Side-chain replacements in a minibinder against ribosomal protein uS11

The binder covers a face of β-strands and the adjoining loops on the small ribosomal subunit protein uS11 from Neorickettsia. This surface mixes hydrophobic and small polar side chains, and a proline-containing loop runs along one side.

The target sequence is: MREKKSIVSGNAHVIVTFNNVYISVTDHQGNVQGWASSGSVGFKGNKKSTAYAAQSVATTLMTKLKRIGLKILNVHLSGSNPIREAALRAIRNSGIVIISLQDMTPVPHNGVRLRRRRRV

The starting binder, of 64 residues, is: SDEEDFGKALRELYREMEIFLRTGDAEAFLDFVRRNIDNPKVRAIMLDIAQSWIAEYEEALRNQ

A model of the two together, with the target as the first chain:
């Protein structure tokens, strides 16, 4: 008999790179309860970072986690790529309640450097 | 396990990203991943993520 994993609410991290789509769900302590990537669902090469791949990754992971009780997610999005919207829509369509949505896109906080060098 | 290694590495990657956003030091960010993630499968994933985040940062600087 295998040890049973169970989770009702968690934190999802949707990460779109040039090469792949990654989605992970953690509990509130940060322990991963499940994850999937475009490679893990069978996409290859130039198809790994597409809206369809993102939808497939999200659907696959949500189906798996719903089987262990998942109902509620806080979602963290990373990347400015609109592909992340396909993942978000698939999470919503799975019937999971999204209680928060946070954009974690890495933009320069200190990149608003006060020294502009274009003055000649 | 790969799952446990992934979770730990991702938490550390987010922490290291915050340092990168303050410093702009992309090489230090990549060196962190190369040196501090032992699981080769997880390390490859974290390098992919870090490189994409660096590219997003650099694009954001260009487009301010």
């Amino acid at each position: 008999m295998r040890e049973k994993k169970s989770i009702v609410s968690g934190n999802a991290h949707v990460i779109v790179t040039f090469n792949n789509v990654y989605i992970s769900v953690t509990d509130h302590q940060g322990n991963v309860q499940g994850w999937a990537s475009s490679g893990s669902v069978g996409f290859k090469g130039n198809k790994k970072s597409t809206a369809y791949a993102a939808q497939s990754v999200a659907t696959t992971l949500m189906t798996k986690l719903k089987r262990i009780g998942l109902k509620i997610l806080n979602v963290h999005l990373s990347g400015s790529n609109p592909i992340r919207e396909a993942a978000l829509r698939a999470i919503r369509n799975s019937g999971i309640v999204i209680i928060s949505l946070q954009d974690m896109t890495p933009v320069p906080h200190n990149g608003v450097r006060l020294r502009r060098r274009r003055r000649v | 396990s790969d799952e446990e290694d992934f979770g730990k590495a991702l938490r550390e990657l987010y922490r290291e990203m915050e340092i990168f956003l303050r410093t702009g030091d992309a090489e230090a960010f990549l060196d962190f991943v190369r040196r501090n993630i032992d699981n080769p499968k997880v390390r490859a994933i974290m390098l992919d993520i870090a490189q994409s985040w660096i590219a997003e940062y650099e694009e954001a600087l260009r487009n301010q």

Binder helix 1 reaches from target W35, past H13 and I15, to the loop around P106. Helix 3 runs from target Y22 and T17, past S78, to P108. Each variant is compared with its parent, the best design at that point. All structures and all changes in binding described here come from computation, and none has been checked by experiment.

The first variant combines G7W in helix 1 with D48N in helix 3, and the predicted effect is strongly negative. In the parent, binder G7 only grazes target V32, while D48 hydrogen-bonds to target T17, N19, N20 and Y22. The variant cannot be placed reliably on the target. Crowding by tryptophan and disruption of the aspartate's polar network are both plausible causes.

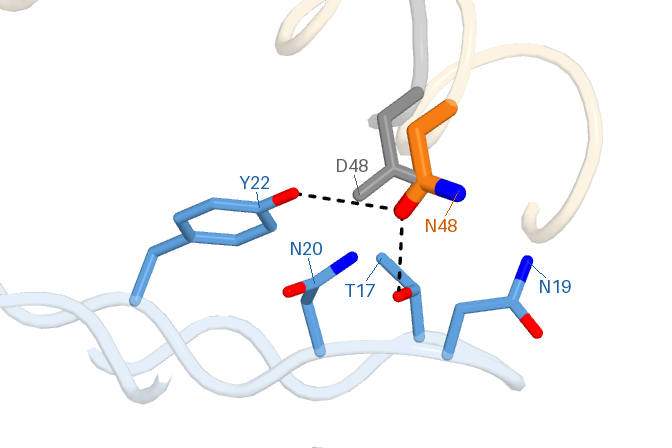
D48N is shown with target T17, N19, N20 and Y22, with the old side chain gray, the new one orange and the target residues blue. Throughout, dashed lines are the polar contacts of just the one model drawn; a bond that most other predictions lack is treated as absent in the text.

With F6Y in helix 1 and S52T in helix 3, predicted binding is improved. Binder Y6 stays against target W35. Binder T52 keeps the serine's contact with target T17 and also meets F18, hydrogen-bonding to its backbone. The extra methyl group may seat the hydroxyl better against this loop, although neither replacement is tested alone. Both pass into the new parent.

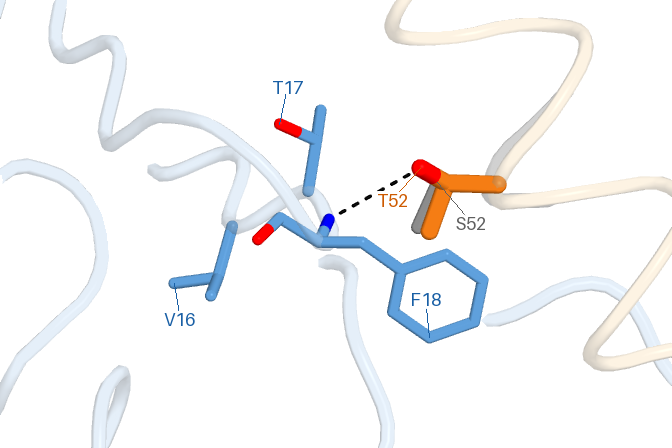
S52T is shown beside target V16, T17 and F18.

E3N in helix 1, together with T52A, leaves predicted binding about the same. Binder N3 remains against target V32 but hydrogen-bonds to W35 instead of the G34 backbone. A52 retains target T17 and loses F18, while binder E56 gains contact with target T105 and P106. The threonine's hydrogen bond therefore seems dispensable, unless the other changes compensate. The parent is kept.

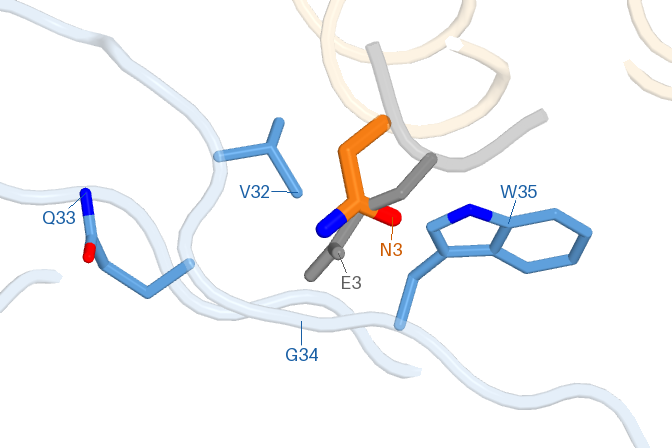
E3N is shown with target V32, Q33, G34 and W35.

The variant carrying I49Y in helix 3 is inferior by the score. Both side chains lie against target I15, T17 and Y22, so the larger, more polar ring finds no new partner, and binder E3 loses target W35. Isoleucine probably fits this patch more comfortably, and it stays.

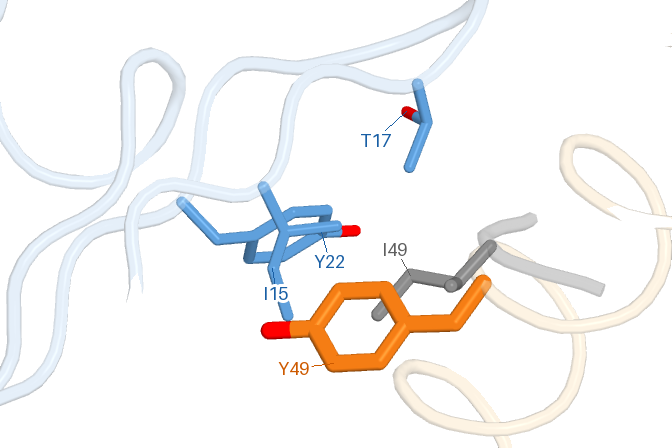
I49Y is shown among target I15, T17 and Y22.

For L10Y in helix 1, the predicted effect is negative. Tyrosine touches target H13 and I15 as leucine does, but its neighbours along the helix suffer: binder Y6 loses target W35, and Y14 loses its packing and hydrogen bond with target H13. The added bulk may displace them, and the parent keeps leucine.

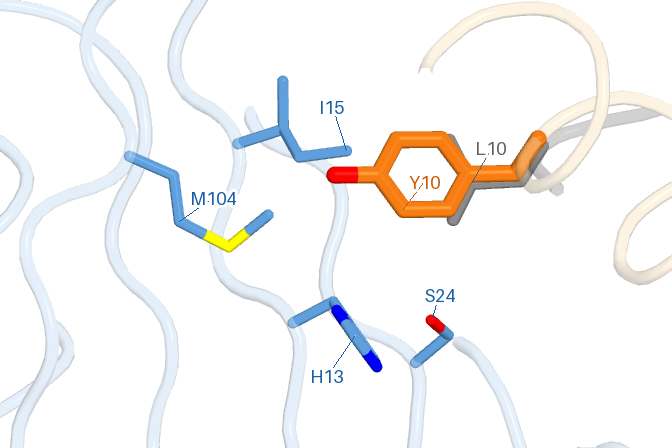
L10Y is shown with target H13, I15, S24 and M104.

L21Q, late in helix 1, gives a variant that is superior by the score. In the parent, leucine simply rests against target P106. Glutamine preserves that contact, reaches target H109 and hydrogen-bonds to the V107 backbone, while its own main chain bonds to that of H109. Binder E3 also gains a salt bridge with target K5. An amide can satisfy exposed loop backbone as leucine cannot, which probably explains the gain. Q21 is carried forward.

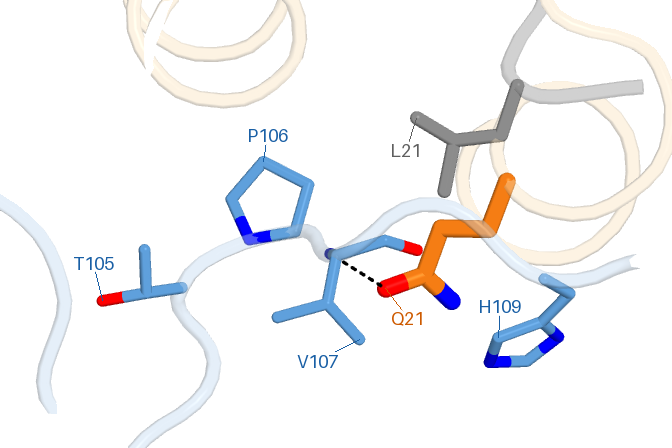
L21Q is shown beside target T105, P106, V107 and H109.

When R62A and Q64W are made at the binder's C-terminal end, predicted binding is reduced. In the parent, R62 brushes target R117 and Q64 lies against target P108. Neither new residue holds a lasting contact, and binder A60 also loses P108. Poorer coverage of this proline may be responsible, and the pair is dropped.

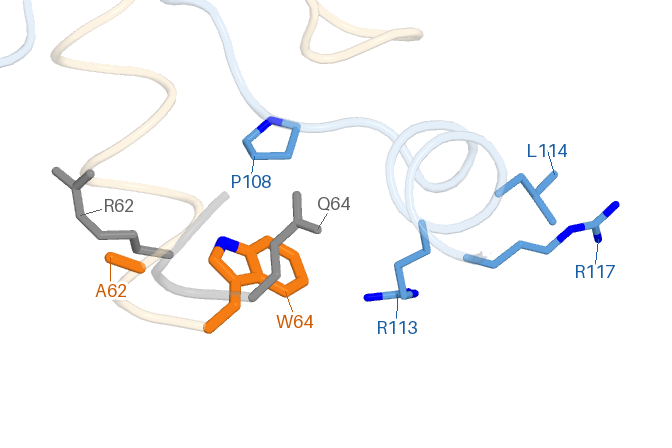
Q64W and R62A are shown with target P108, R113, L114 and R117.

The next variant pairs M17R in helix 1 with E56F in helix 3, and the predicted effect is positive. Binder residue 17 shifts from target P106 to M104, where arginine hydrogen-bonds to the backbone. Where E56 makes only marginal contacts, F56 settles against target F18, G79 and T105, a patch that plausibly suits a ring better than a carboxylate. Binder F20 also meets target P106, and Q21 adds a hydrogen bond to target H109. The credit cannot be divided, and both replacements join the parent.

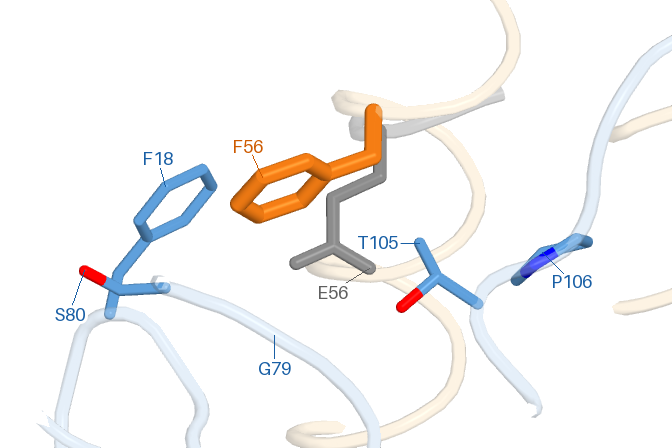
E56F is shown with target F18, G79, S80, T105 and P106.

With Y14W in helix 1, predicted binding is greatly reduced. Tryptophan still lies against target H13 and M104, but the tyrosine's hydrogen bond to H13 disappears. A new contact between binder R17 and target P106 does not make up the difference. The site appears to need a precisely placed hydroxyl more than a larger ring, and Y14 remains.

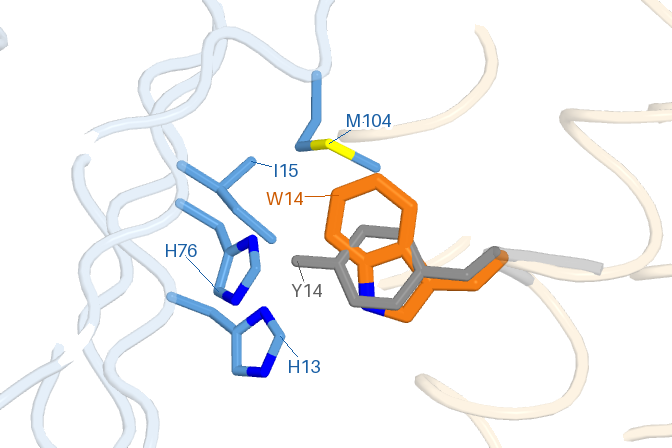
Y14W is shown among target H13, I15, H76 and M104.

Y6A and R17G, both in helix 1, make a variant far inferior by the score. A6 still touches target W35, but G17 gives up the arginine's packing and hydrogen bond with target M104, and binder E3 loses target K5 and V32. Glycine may also destabilize the helix, though either truncation could contribute. Neither is retained.

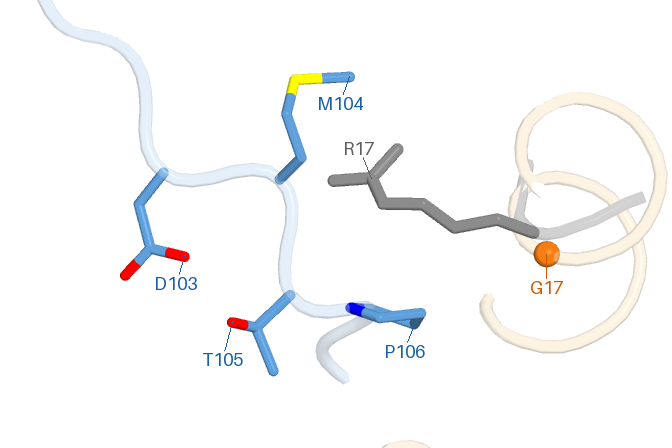
R17G is shown beside target D103, M104, T105 and P106.

For Y14F with G24A, in the loop after helix 1, the predicted effect is strongly negative. F14 keeps target H13 and M104 and adds I15, but cannot hydrogen-bond to H13. A24 loses the glycine's faint contacts with target V112 and R115, and binder R17 loses its bond to the target M104 backbone. The result agrees with Y14W in pointing to the hydroxyl, although alanine might also strain the loop. The parent stands.

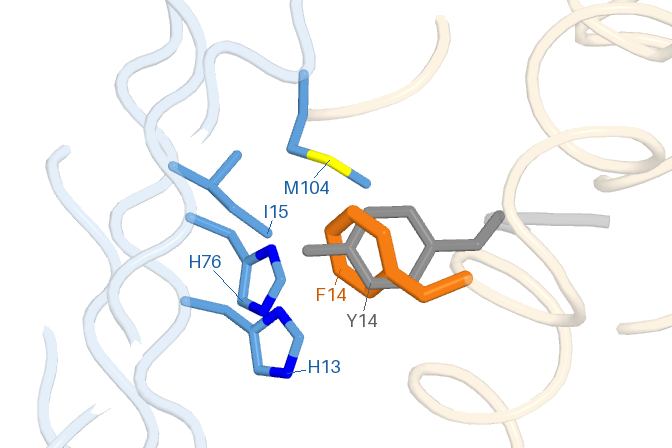
Y14F is shown with target H13, I15, H76 and M104.

After T52F in helix 3, predicted binding is sharply reduced. The ring touches target V16 and G79 as well as T17 and F18, but the hydrogen bond to the F18 backbone is gone. Binder F56 also loses target F18, and binder F20 loses target P106. Since alanine is tolerated here in an earlier variant, crowding is a likelier cause than the missing bond alone. Threonine is kept.

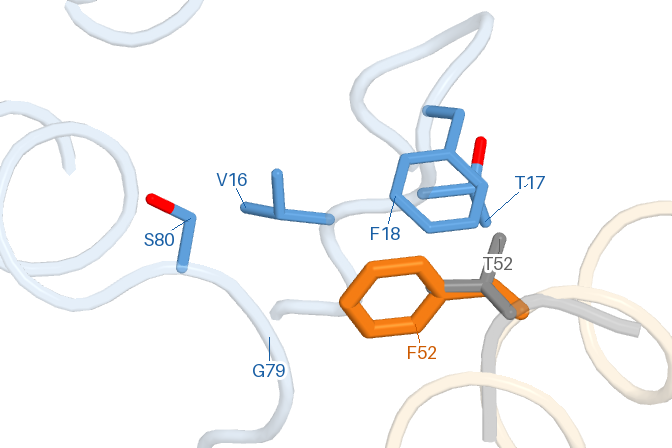
T52F is shown among target V16, T17, F18, G79 and S80.

A variant with F20R in helix 1 and E58K in helix 3 is markedly inferior by the score. R20 abandons the phenylalanine's contact with target P106, while position 58 has no stable target partner in either form. Binder Y14 also loses its hydrogen bond to target H13. Removing a ring from the proline is the more visible cause, but added positive charge could be unfavorable near this basic target. Both replacements are discarded.

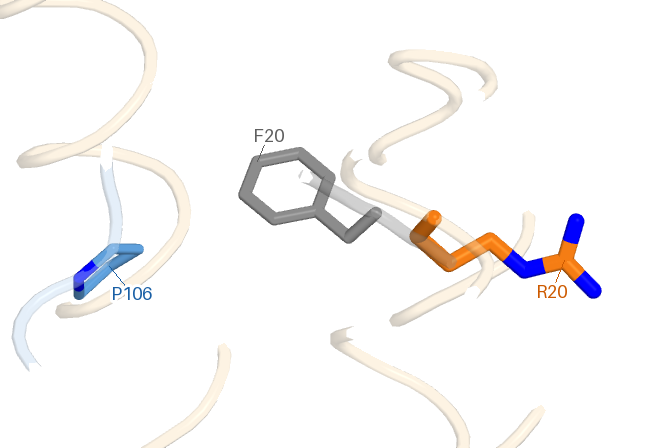
F20R is shown beside target P106.

With A60Y and L61V near the end of helix 3, predicted binding is essentially unchanged. Y60 adds target V107 to the alanine's contact with P108, whereas the shorter V61 keeps P108 but no longer reaches target V112, R113 or L114. Gain and loss may cancel, or these peripheral contacts may matter little. The parent is retained.

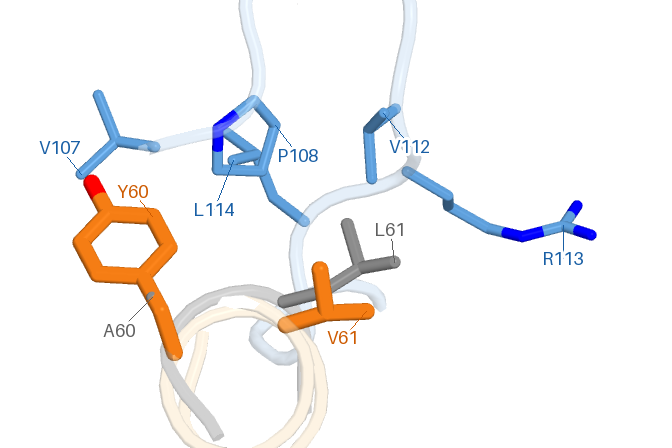
L61V and A60Y are shown with target V107, P108, V112, R113 and L114.

R22N in helix 1 and W53H in helix 3 together have a large negative predicted effect. Binder residue 22 touches target H109 either way. H53 retains the hydrogen bond to target S78 and the contact with P106, but no longer packs against S78, and binder Y14 loses target H13 and M104. The larger indole may support the surrounding interface, although its role is not isolated. The variant is set aside.

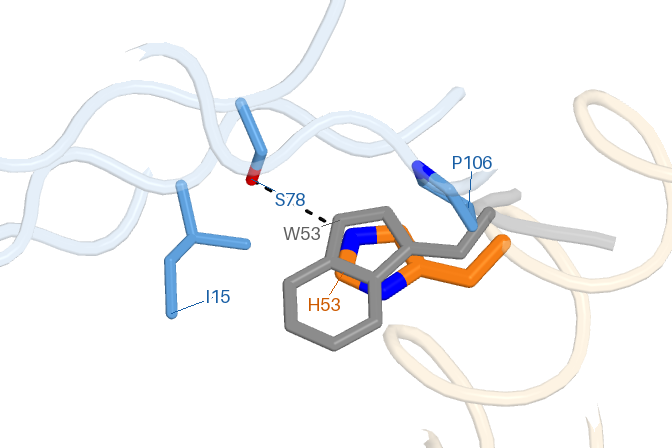
W53H is shown with target I15, S78 and P106.

D2M, at the start of helix 1, is about level with the parent by the score. Methionine lies against target W35, which aspartate only skims, but binder E3 loses both W35 and its salt bridge with target K5. One contact seems to be traded for others, and the replacement is not adopted.

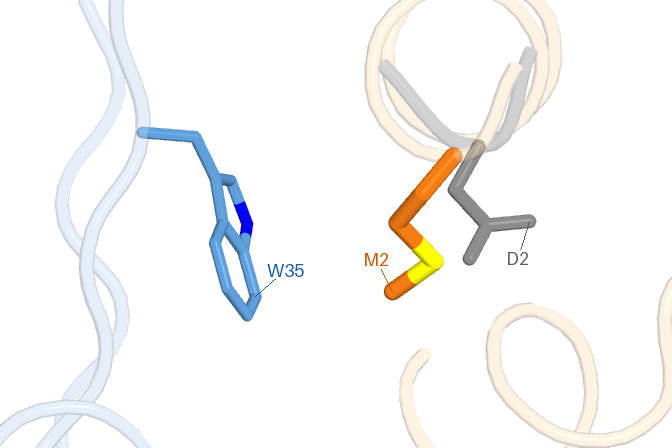
D2M is shown beside target W35.

When F20A is made alone, predicted binding is greatly reduced. Alanine loses target P106 and only brushes L114. Binder Q21 loses a hydrogen bond to target H109, and binder R17 and W53 lose their packing with target M104 and S78, respectively. A new main-chain bond between binder G24 and target R115 does not compensate. Read with F20R, this suggests that the ring braces the binder against the loop. F20 stays.

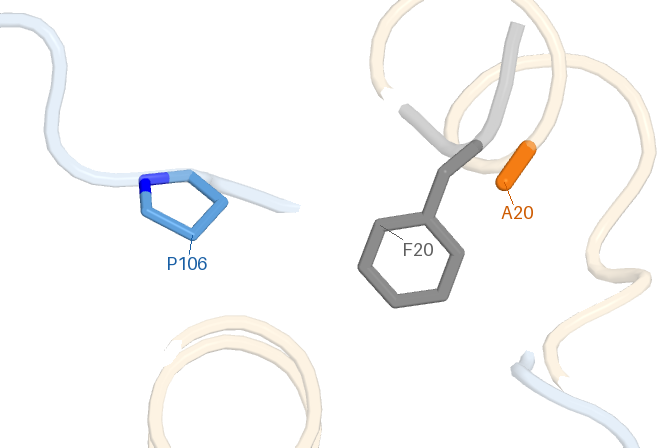
F20A is shown with target P106.

Combining E3I in helix 1 with F56H in helix 3 has a roughly neutral predicted effect. I3 keeps target V32 but gives up W35 and the K5 salt bridge. H56 still lies against target F18 and T105, though not G79, so a more polar ring seems able to do much of the phenylalanine's work. The parent is unchanged.

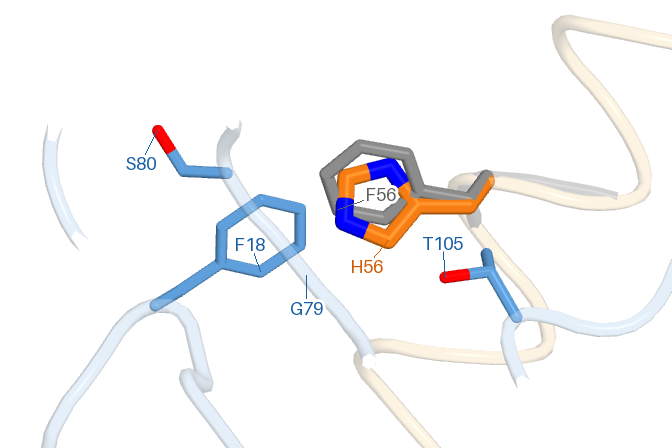
F56H is shown with target F18, G79, S80 and T105.

The best design overall carries F6Y, M17R, L21Q, S52T and E56F. It is far superior to the starting binder by the score, and its interface is predicted with confidence.

Its sequence is: SDEEDYGKALRELYREREIFQRTGDAEAFLDFVRRNIDNPKVRAIMLDIAQTWIAFYEEALRNQ

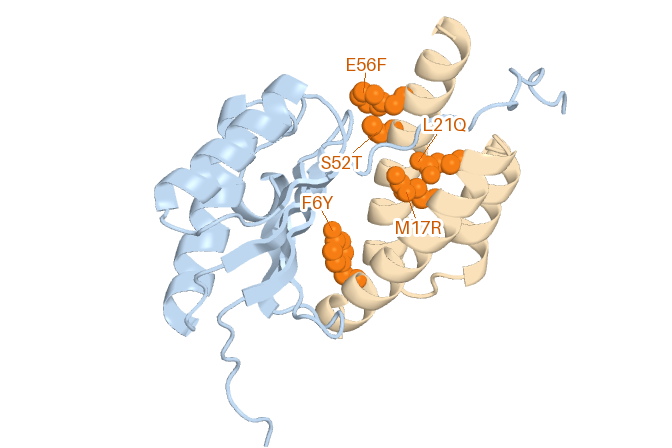
The final complex is shown with the target pale blue, the binder pale orange and the side chains that differ from the start as orange spheres.

The predictions favor a binder that combines close packing with well-placed hydrogen bonds. The clearest evidence, from single replacements, is for tyrosine at binder position 14 to bond with target H13, phenylalanine at 20 to cover target P106, and glutamine at 21 to engage the backbone of the same loop. Over target I15, aliphatic side chains at binder positions 10 and 49 are preferred to tyrosine, and position 52 suits a small residue such as threonine.

Paired replacements give less direct support for aspartate at binder position 48 among the target's polar side chains, tryptophan at 53, arginine at 17, and rings at 6 and 56. Binder positions 2, 3, 60 and 61 appear more permissive. The changes to avoid, on these predictions, are removing the hydroxyl at 14, removing the ring at 20, and forcing aromatic bulk into 10, 49 or 52, where a larger side chain keeps or extends its own packing while other binder residues lose theirs.